# Mutating a minibinder against a Hymenobacter Uma2 family endonuclease

The starting design was a 63-residue minibinder that lay against its target, a Uma2 family endonuclease from Hymenobacter, with two helices.

Target sequence: METLAPEISDYEFERGKPMPSFNHSAIQLNIGFELKTRYREQFRFMSEINIAISGRVMVPDIGIFPKMALDMANDSIVAPQLPLTTIEILSPSQALSELISKANGYFQAGVKSCWIVVPEVRGVFLYGTPGNYTFFHHGQTLTDPATGIELPLAPLFE

Starting binder sequence: MESEAEKLLEMLIDRLMEVHNSPDDSEAKEREINALLEAIKALIDGEEFSDSAAAIVEEVRAQ

Co-folded model of the target and the binder:
């Protein structure tokens, strides 16, 4: 198996997150599509949203928020509220431990669940609290008690 | 009903999380994580284990 070995770049330094890979980009879009198709009446889905966590900014790949109207006159750089759920997709430039550490930061701030997507095994670690996860592989349907979301996983990896 | 494969998968994932939660940042930790990911992938895909994956599977089964 061949992975991209990305050079540390201004993108990672400036944003505090690694560069997205080819597969990461496709999977992120697939997740957004499948979630919005099924749940857009209940939730607002955001990509690359700035979240204020303990005096710093963190940027999950996807944030799941309660449904809200956008206020075009009063925009903000940093989300005015925390998401219910964050989703992180492991890229070739990251260790899984880095994403677990991010998830613990989200939980300390009050996020209700965190998904860690691991493309290499086509699976998702769903954390409901720090250290407590359920693993779902691509042949299964993910169920997240924090939101009531049920999401078949196979389409995410196609 | 939980199959032998499903039970092994659970054991491998539990071990992977245990290793990740270790305070150790050594090359040995990263090698173990990689072997565990290989084993998990092979098991899900129904493929043969590589030598490193087979070794970690045997280690996990012996617990």
């Amino acid at each position: 198996m061949e992975t991209l070995a990305p050079e540390i770049s201004d993108y990672e330094f400036e944003r505090g997150k690694p560069m997205p890979s080819f597969n990461h980009s496709a999977i992120q879009l697939n997740i957004g599509f499948e979630l919005k198709t099924r749940y857009r009446e209940q939730f607002r889905f955001m990509s690359e949203i700035n979240i204020a966590i303990s005096g710093r900014v963190m940027v999950p790949d996807i944030g799941i928020f309660p449904k809200m109207a956008l206020d075009m006159a009063n925009d903000s750089i940093v989300a005015p509220q925390l998401p219910l759920t964050t989703i992180e997709i492991l890229s070739p430039s990251q260790a899984l431990s880095e994403l677990i550490s991010k998830a613990n930061g989200y939980f300390q701030a009050g996020v209700k669940s965190c998904w860690i997507v691991v493309p290499e095994v086509r699976g998702v670690f769903l954390y409901g609290t720090p250290g407590n996860y359920t693993f779902f592989h691509h042949g299964q349907t993910l169920t997240d008690p924090a939101t009531g979301i049920e999401l078949p996983l196979a389409p995410l990896f196609e | 009903m939980e199959s032998e494969a499903e039970k092994l998968l659970e054991m491998l994932i539990d071990r992977l999380m245990e290793v990740h939660n270790s305070p150790d940042d050594s090359e040995a930790k990263e090698r173990e994580i990689n072997a565990l990911l290989e084993a998990i992938k092979a098991l899900i895909d129904g493929e043969e284990f590589s030598d490193s994956a087979a070794a970690i599977v045997e280690e996990v089964r012996a617990q």

Structures and binding changes alike were computed, not measured, and reflect how a predictive model judged each variant's interface.

On the binder's first helix, I13 and M17 covered the target's aromatic strand residues F125 and Y133, with I13 also reaching F135. Binder residues L16, M17 and H20 met a target helix bearing L96, S97 and I100. On the binder's second helix, I40 and K41 rested against the target's V121 and E120, I44 lay on F135, H137 and H138, and D45 formed a salt bridge with R122.

Each step mutated the running best, initially this design. Mutations always refer to the binder.

## Step 1: H20S

The model suggested that H20S left affinity for the target much higher than before. Histidine had leaned on the target's S97 and I100 and hydrogen-bonded to the S97 backbone, whereas serine touched L96 instead. The binder's D45 also lost its salt bridge to R122. A gain despite these losses suggests that a small side chain let the helix settle more comfortably. H20S was carried forward.

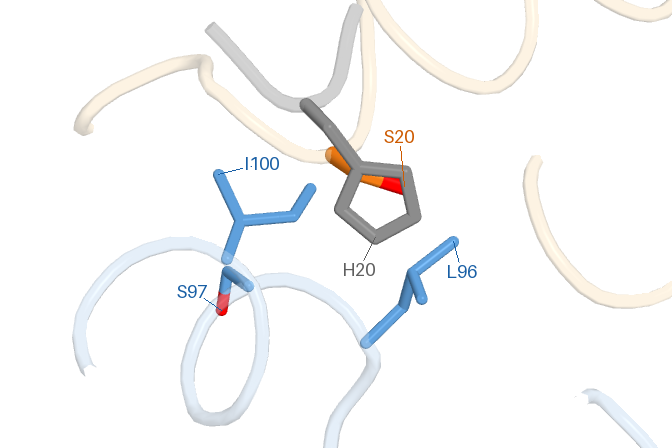
H20S beside the target's L96, S97 and I100, with the old side chain in gray, the new one in orange and target residues in blue. Only one of the repeated predictions is pictured each time, with dashes for its possible hydrogen bonds; the text follows the consensus of the predictions, so the two can differ.

## Step 2: S20F

According to the prediction, the S20F variant bound far worse than the running best. Serine had fitted against the target's L96, but with phenylalanine the binder could not be placed reliably. The ring probably needed more room than this spot offered, and serine stayed.

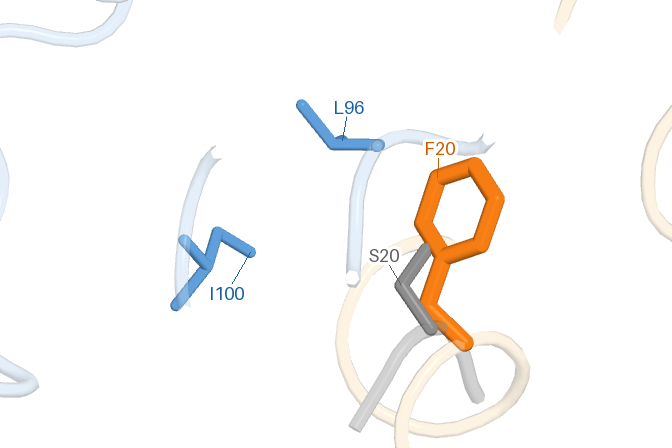
S20F with the target's L96 and I100.

## Step 3: M17I

The binder bearing M17I was predicted to stick to the target better than the running best. Isoleucine kept methionine's contacts with the target's F125 and Y133 but no longer reached I100. A shorter, branched side chain may cover these rings with less flexibility to lose on binding. M17I joined H20S in the running best.

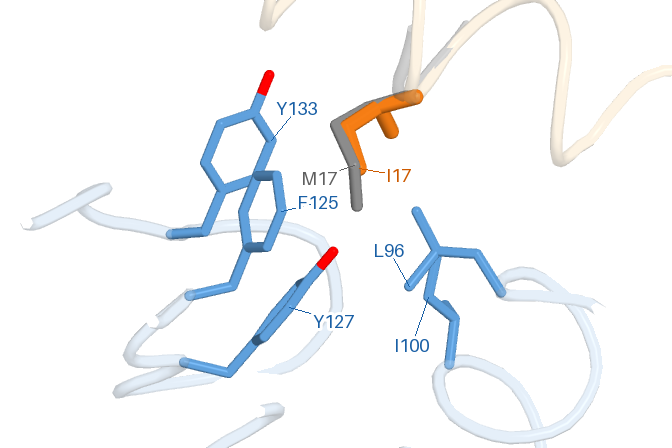
M17I among the target's L96, I100, F125, Y127 and Y133.

## Step 4: I13L+I17M

The I13L+I17M mutant was expected to bind less avidly than the running best. Like isoleucine, L13 contacted the target's F125, Y133 and F135, and it added a backbone hydrogen bond to Y133. M17 touched L96 as well as F125 and Y133. The loss fitted the earlier preference for isoleucine over methionine at position 17, but left leucine's own effect unknown. Neither was kept.

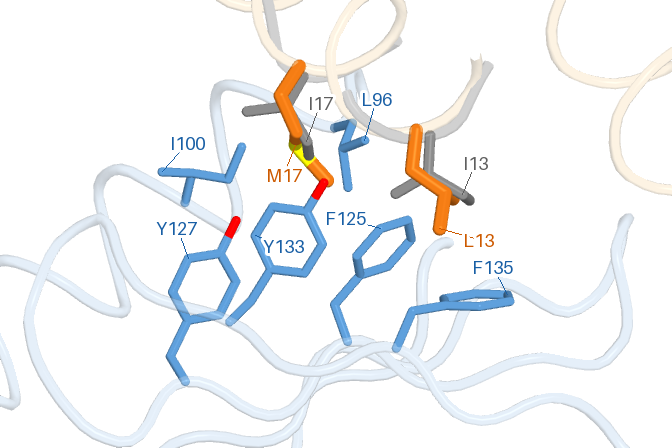
I13L+I17M with the target's L96, I100, F125, Y127, Y133 and F135.

## Step 5: S20Y

The model suggested that S20Y lowered affinity sharply. In place of serine's contact with the target's L96 came a complex too uncertain to interpret. Histidine, phenylalanine and tyrosine had now all fared much worse than serine, pointing to a site too tight for rings. Serine remained.

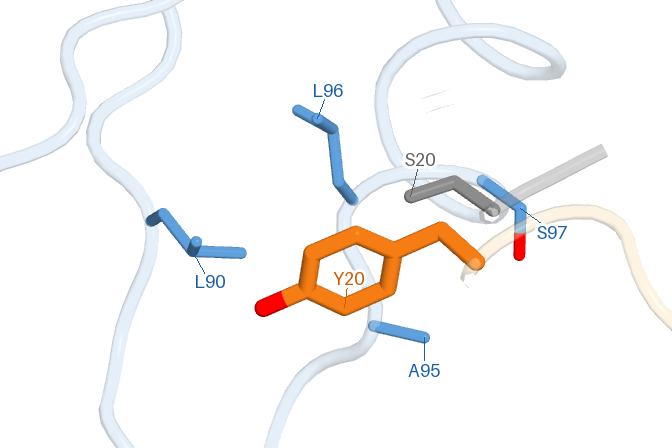
S20Y near the target's L90, A95, L96 and S97.

## Step 6: K7R

The prediction had the K7R variant binding far worse than the running best. Neither lysine nor arginine at this first-helix position made lasting contact with the target, and the binder's D45 even regained its salt bridge to R122. The contacts did not explain the loss. K7R was dropped.

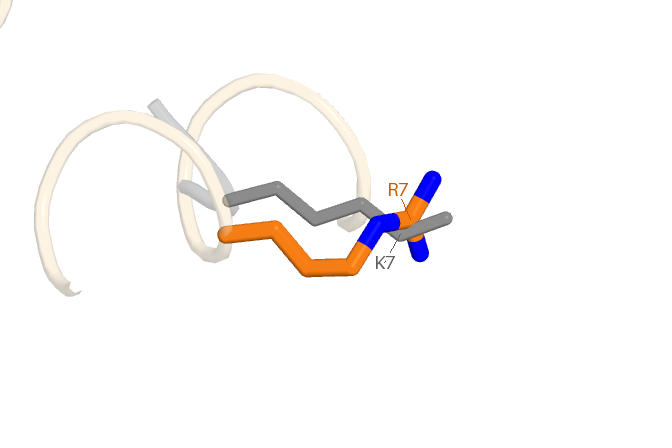
K7R, with no target residue close enough to be drawn.

## Step 7: L16M

With L16M, the modelled binder stuck to the target much less well than the running best. Leucine had rested on the target's L96, and methionine reached both L96 and F125. The wider reach brought no benefit, perhaps because leucine's branched shape fitted more snugly than a flexible chain. Leucine was retained.

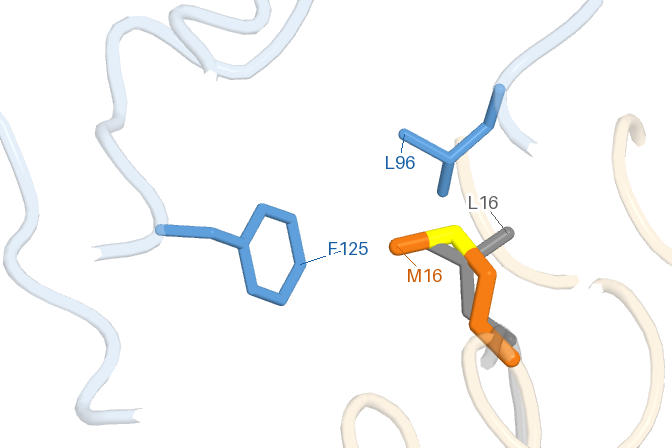
L16M with the target's L96 and F125.

## Step 8: L9K

The L9K mutant was expected to bind far less avidly than the running best. Leucine, on the first helix, had only grazed the target's H137, yet lysine left the binder without a dependable placement. A charge may have been unwelcome there, or leucine may have supported the binder's own fold. L9K was discarded.

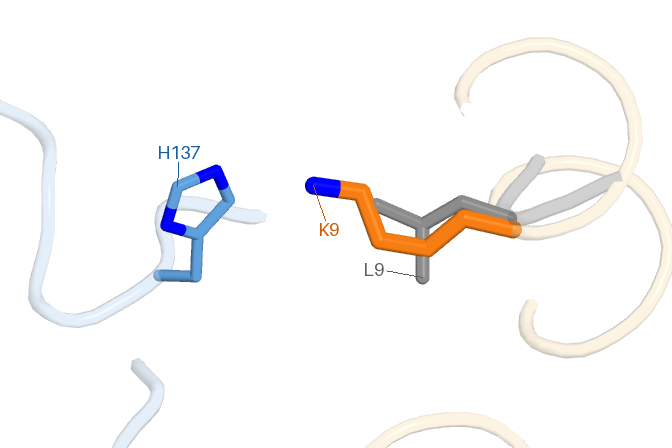
L9K laid onto the earlier design's pose, beside the target's H137.

## Step 9: D14S+L16Q

The model put affinity far lower after D14S+L16Q. In the running best, D14 hydrogen-bonded to the target's Y133 and L16 gave L96 a nonpolar partner. With a shorter side chain at 14 and a polar one at 16, no trustworthy complex emerged. Either change could have been responsible, and neither was kept.

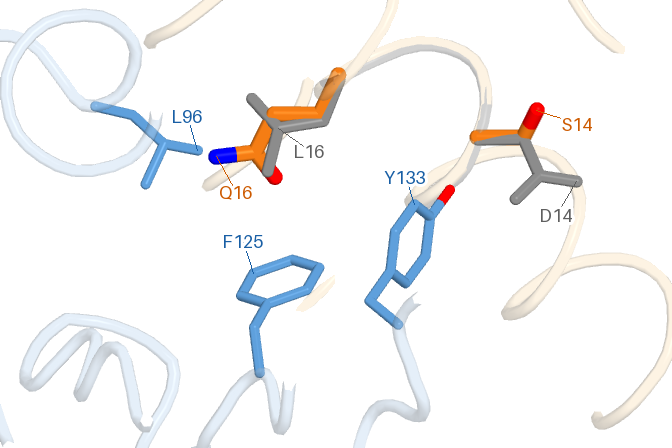
D14S+L16Q laid onto the earlier design's pose, with the target's L96, F125 and Y133.

## Step 10: S20P+K41R

According to the prediction, the S20P+K41R variant bound much worse than the running best. Position 20 shifted its contact from the target's L96 to S97. Where lysine had by now only brushed E120 and V121, R41 hydrogen-bonded to the E120 backbone and lay against V121. Proline tends to disrupt helices, making it the likelier cause, though neither mutation was tested alone. Both were dropped.

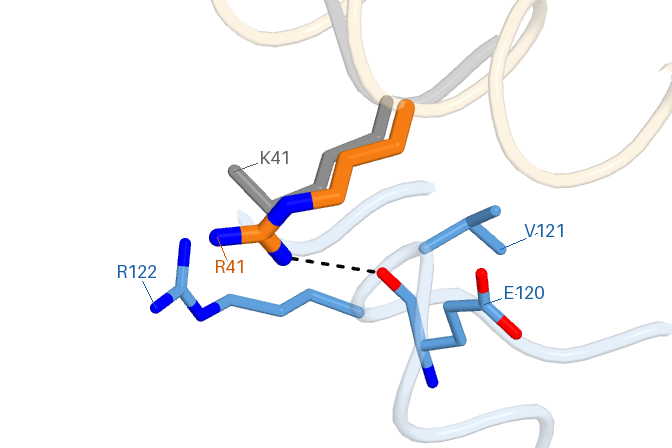
K41R with the target's E120, V121 and R122.

## Step 11: D45M

The binder carrying D45M was predicted to hold the target far less well than the running best. Aspartate had been hydrogen-bonding to H138 in a target loop, while methionine lay against R122. With histidine and arginine nearby, this site probably suited a carboxylate better than a nonpolar chain. Aspartate stayed.

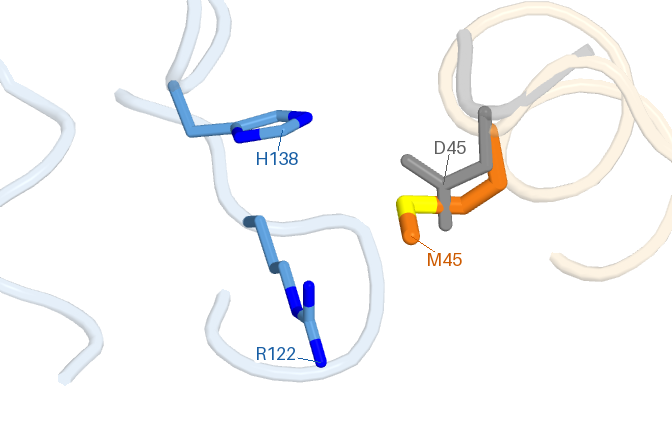
D45M with the target's R122 and H138.

## Step 12: I13N+S26G

The I13N+S26G mutant was expected to bind much less avidly than the running best. I13 had covered the target's F125, Y133 and F135, whereas S26 sat in a binder loop without steady target contact. The model could not settle on a position for the variant. Putting a polar amide against three aromatic rings was the more plausible cause, although glycine could have loosened the loop. Neither was adopted.

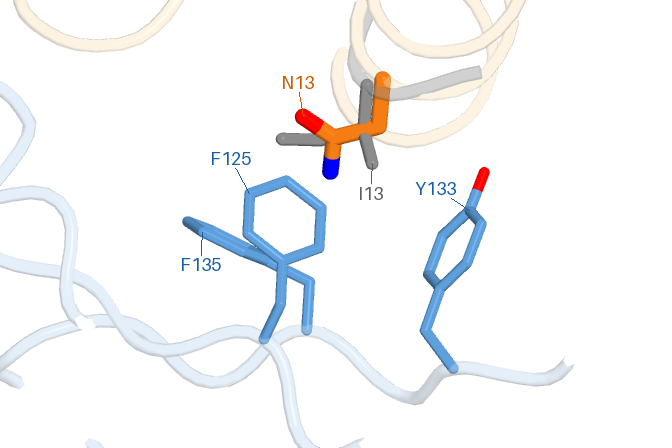
I13N laid onto the earlier design's pose, with the target's F125, Y133 and F135.

## Step 13: L9G

The model suggested that L9G left affinity far lower than before. Glycine gave up leucine's faint contact with the target's H137, which seemed too little to explain the drop. Together with L9K, this hinted that leucine helped hold the binder in shape; glycine also favors helices poorly. L9 was kept.

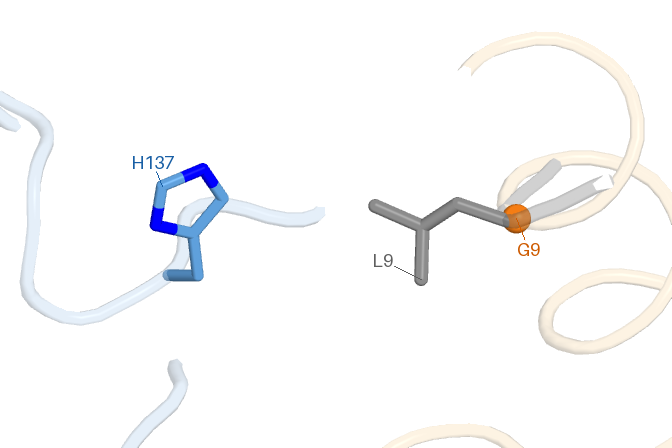
L9G near the target's H137.

## Step 14: I44Q

By the prediction, the I44Q variant bound far worse than the running best. Isoleucine had set the second helix against the target's F135 and H137, and with glutamine the binding arrangement became uncertain. Those rings apparently needed nonpolar cover that an amide could not supply. Isoleucine remained.

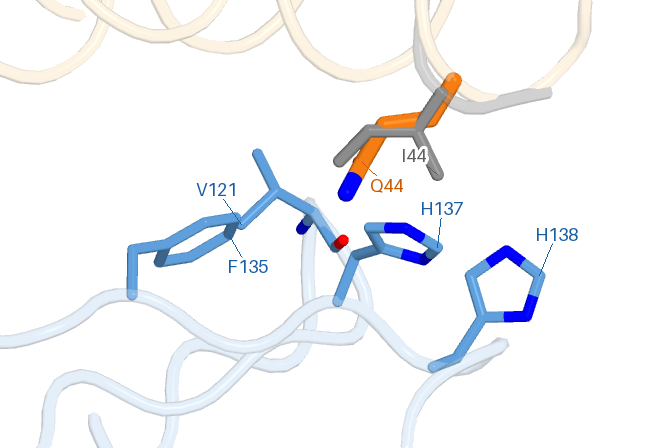
I44Q with the target's V121, F135, H137 and H138.

## Step 15: D14N+L16A

The binder bearing D14N+L16A was modelled as sticking much less well than the running best. Asparagine preserved the hydrogen bond to the target's Y133, but alanine lost leucine's contact with L96. That made position 16 the likelier source, in line with its other replacements, although removing the charge at 14 could also have mattered. The pair was discarded.

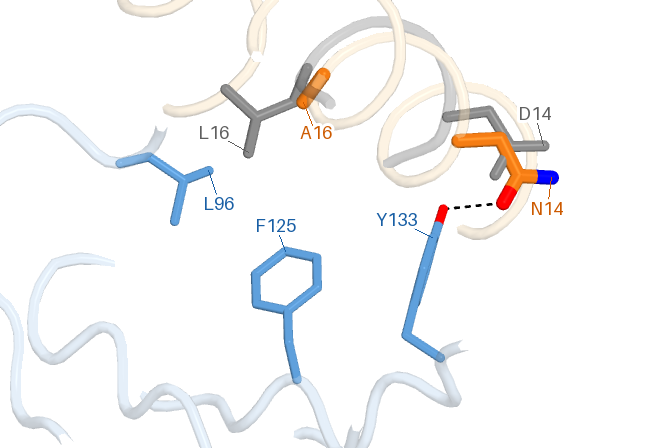
D14N+L16A with the target's L96, F125 and Y133.

## Step 16: I17V+N21L

The I17V+N21L mutant was expected to bind far more avidly than the running best. Valine kept isoleucine's contacts with the target's F125 and Y133, while the binder's I13 lost touch with Y133. Asparagine at 21 had scarcely reached S97 and I100, but leucine nestled against both. Nonpolar cover for I100 offered a plausible explanation, though this step alone could not divide the credit. Both mutations were carried forward.

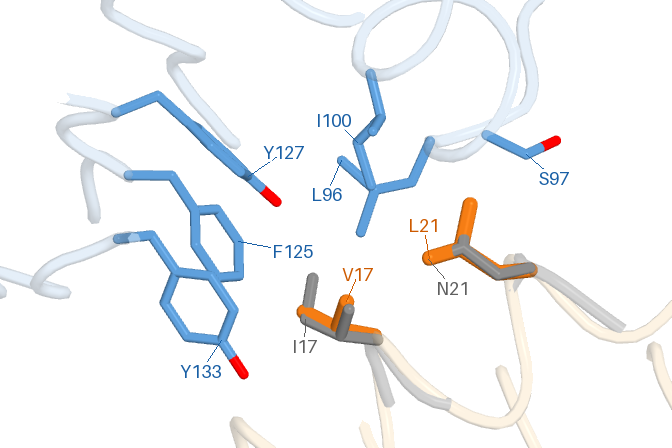
I17V+N21L with the target's L96, S97, I100, F125, Y127 and Y133.

## Step 17: V17I+E38Q

The model suggested that V17I+E38Q left affinity about where it was. Either residue at 17 contacted the target's F125 and Y133, and neither residue at 38 engaged the target steadily. The previous gain thus survived the return of isoleucine, pointing to L21 as its source unless E38Q was masking a loss. The running best stood.

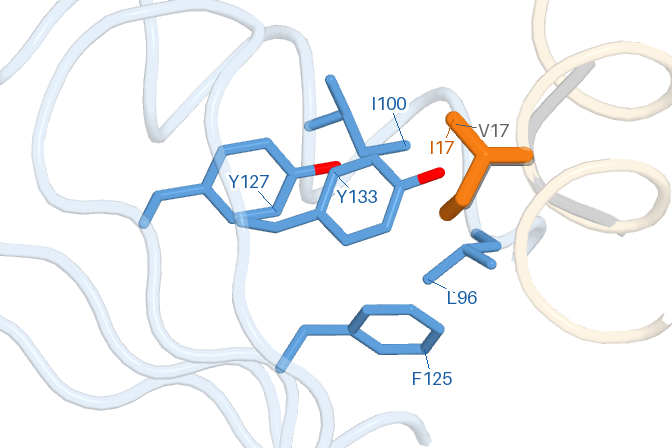
V17I with the target's L96, I100, F125, Y127 and Y133.

## Step 18: E38Q

According to the prediction, the E38Q variant bound much like the running best. This second-helix position lacked a steady target partner whether charged or neutral. E38Q was therefore unlikely to have masked anything in the previous step, which strengthened the case for N21L. Glutamate was retained.

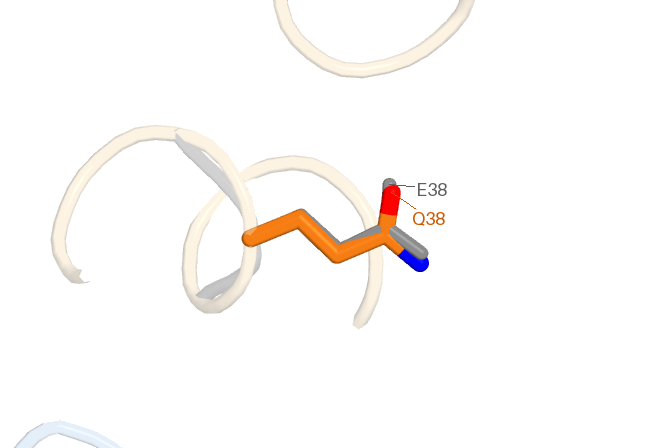
E38Q, with no target residue near enough to be drawn.

## Step 19: E10Q

The binder with E10Q was predicted to stick about as well as the running best. Glutamate, on the first helix, had made no steady contact, and glutamine merely skimmed the target's Y133. This charge at the edge of the interface seemed to matter little, and the mutation was not adopted.

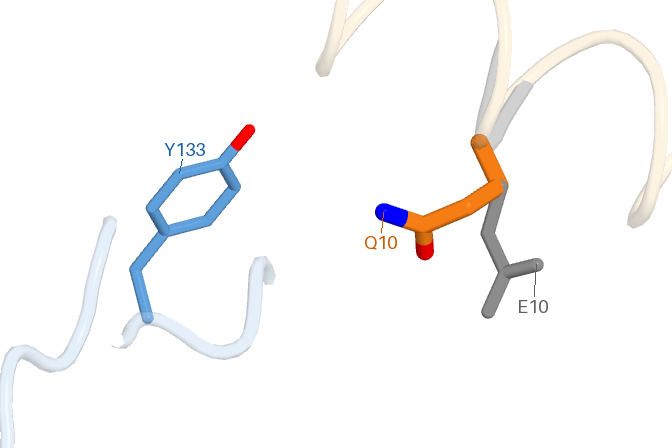
E10Q beside the target's Y133.

## The final design

The best design overall came from step 16 and differed from the start by M17V+H20S+N21L. It was predicted to bind far better than the starting design, with a confidently modelled interface.

Final binder sequence: MESEAEKLLEMLIDRLVEVSLSPDDSEAKEREINALLEAIKALIDGEEFSDSAAAIVEEVRAQ

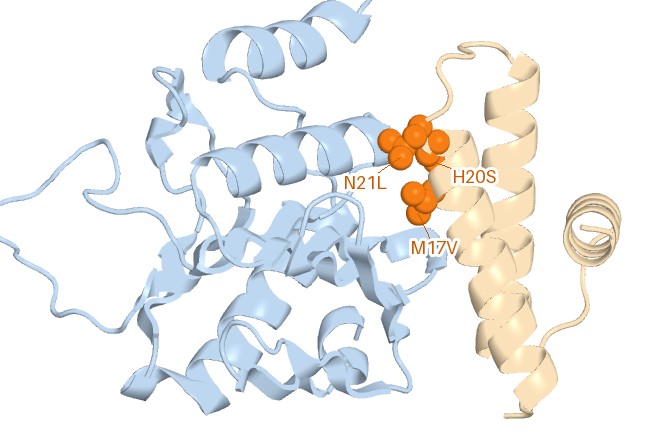
The whole final complex, with the target in pale blue, the binder in pale orange and the side chains that differ from the start as orange spheres.

## What this target wants from a binder

The predictions favored branched nonpolar side chains over the target's aromatic strands: binder I13 on F125 and F135, valine or isoleucine at 17 on F125 and Y133, and I44 on F135 and H137. Along the target's helix, they favored L16 and a small serine at 20 against L96, with L21 covering S97 and I100. The binder's L37 and I40 added contact around V121 but were never varied.

Two hydrogen bonds accompanied this nonpolar core, from binder D14 to target Y133 and from binder D45 to target H138. The case for keeping D45 was clearer, since D14 was only changed in pairs. The predictions also favored keeping L9 and K7 despite their slight or absent target contact, whereas binder positions 10 and 38 tolerated glutamine.

They disfavored rings at binder position 20, methionine at 16, 17 or 45, and glutamine at 44. Variants with proline at 20 or polar residues at 13 or 16 also fared poorly, though always alongside a second mutation. Extra contacts were an unreliable guide, and the modelled gains appeared to come from matching each side chain's size and shape to the surface beneath it.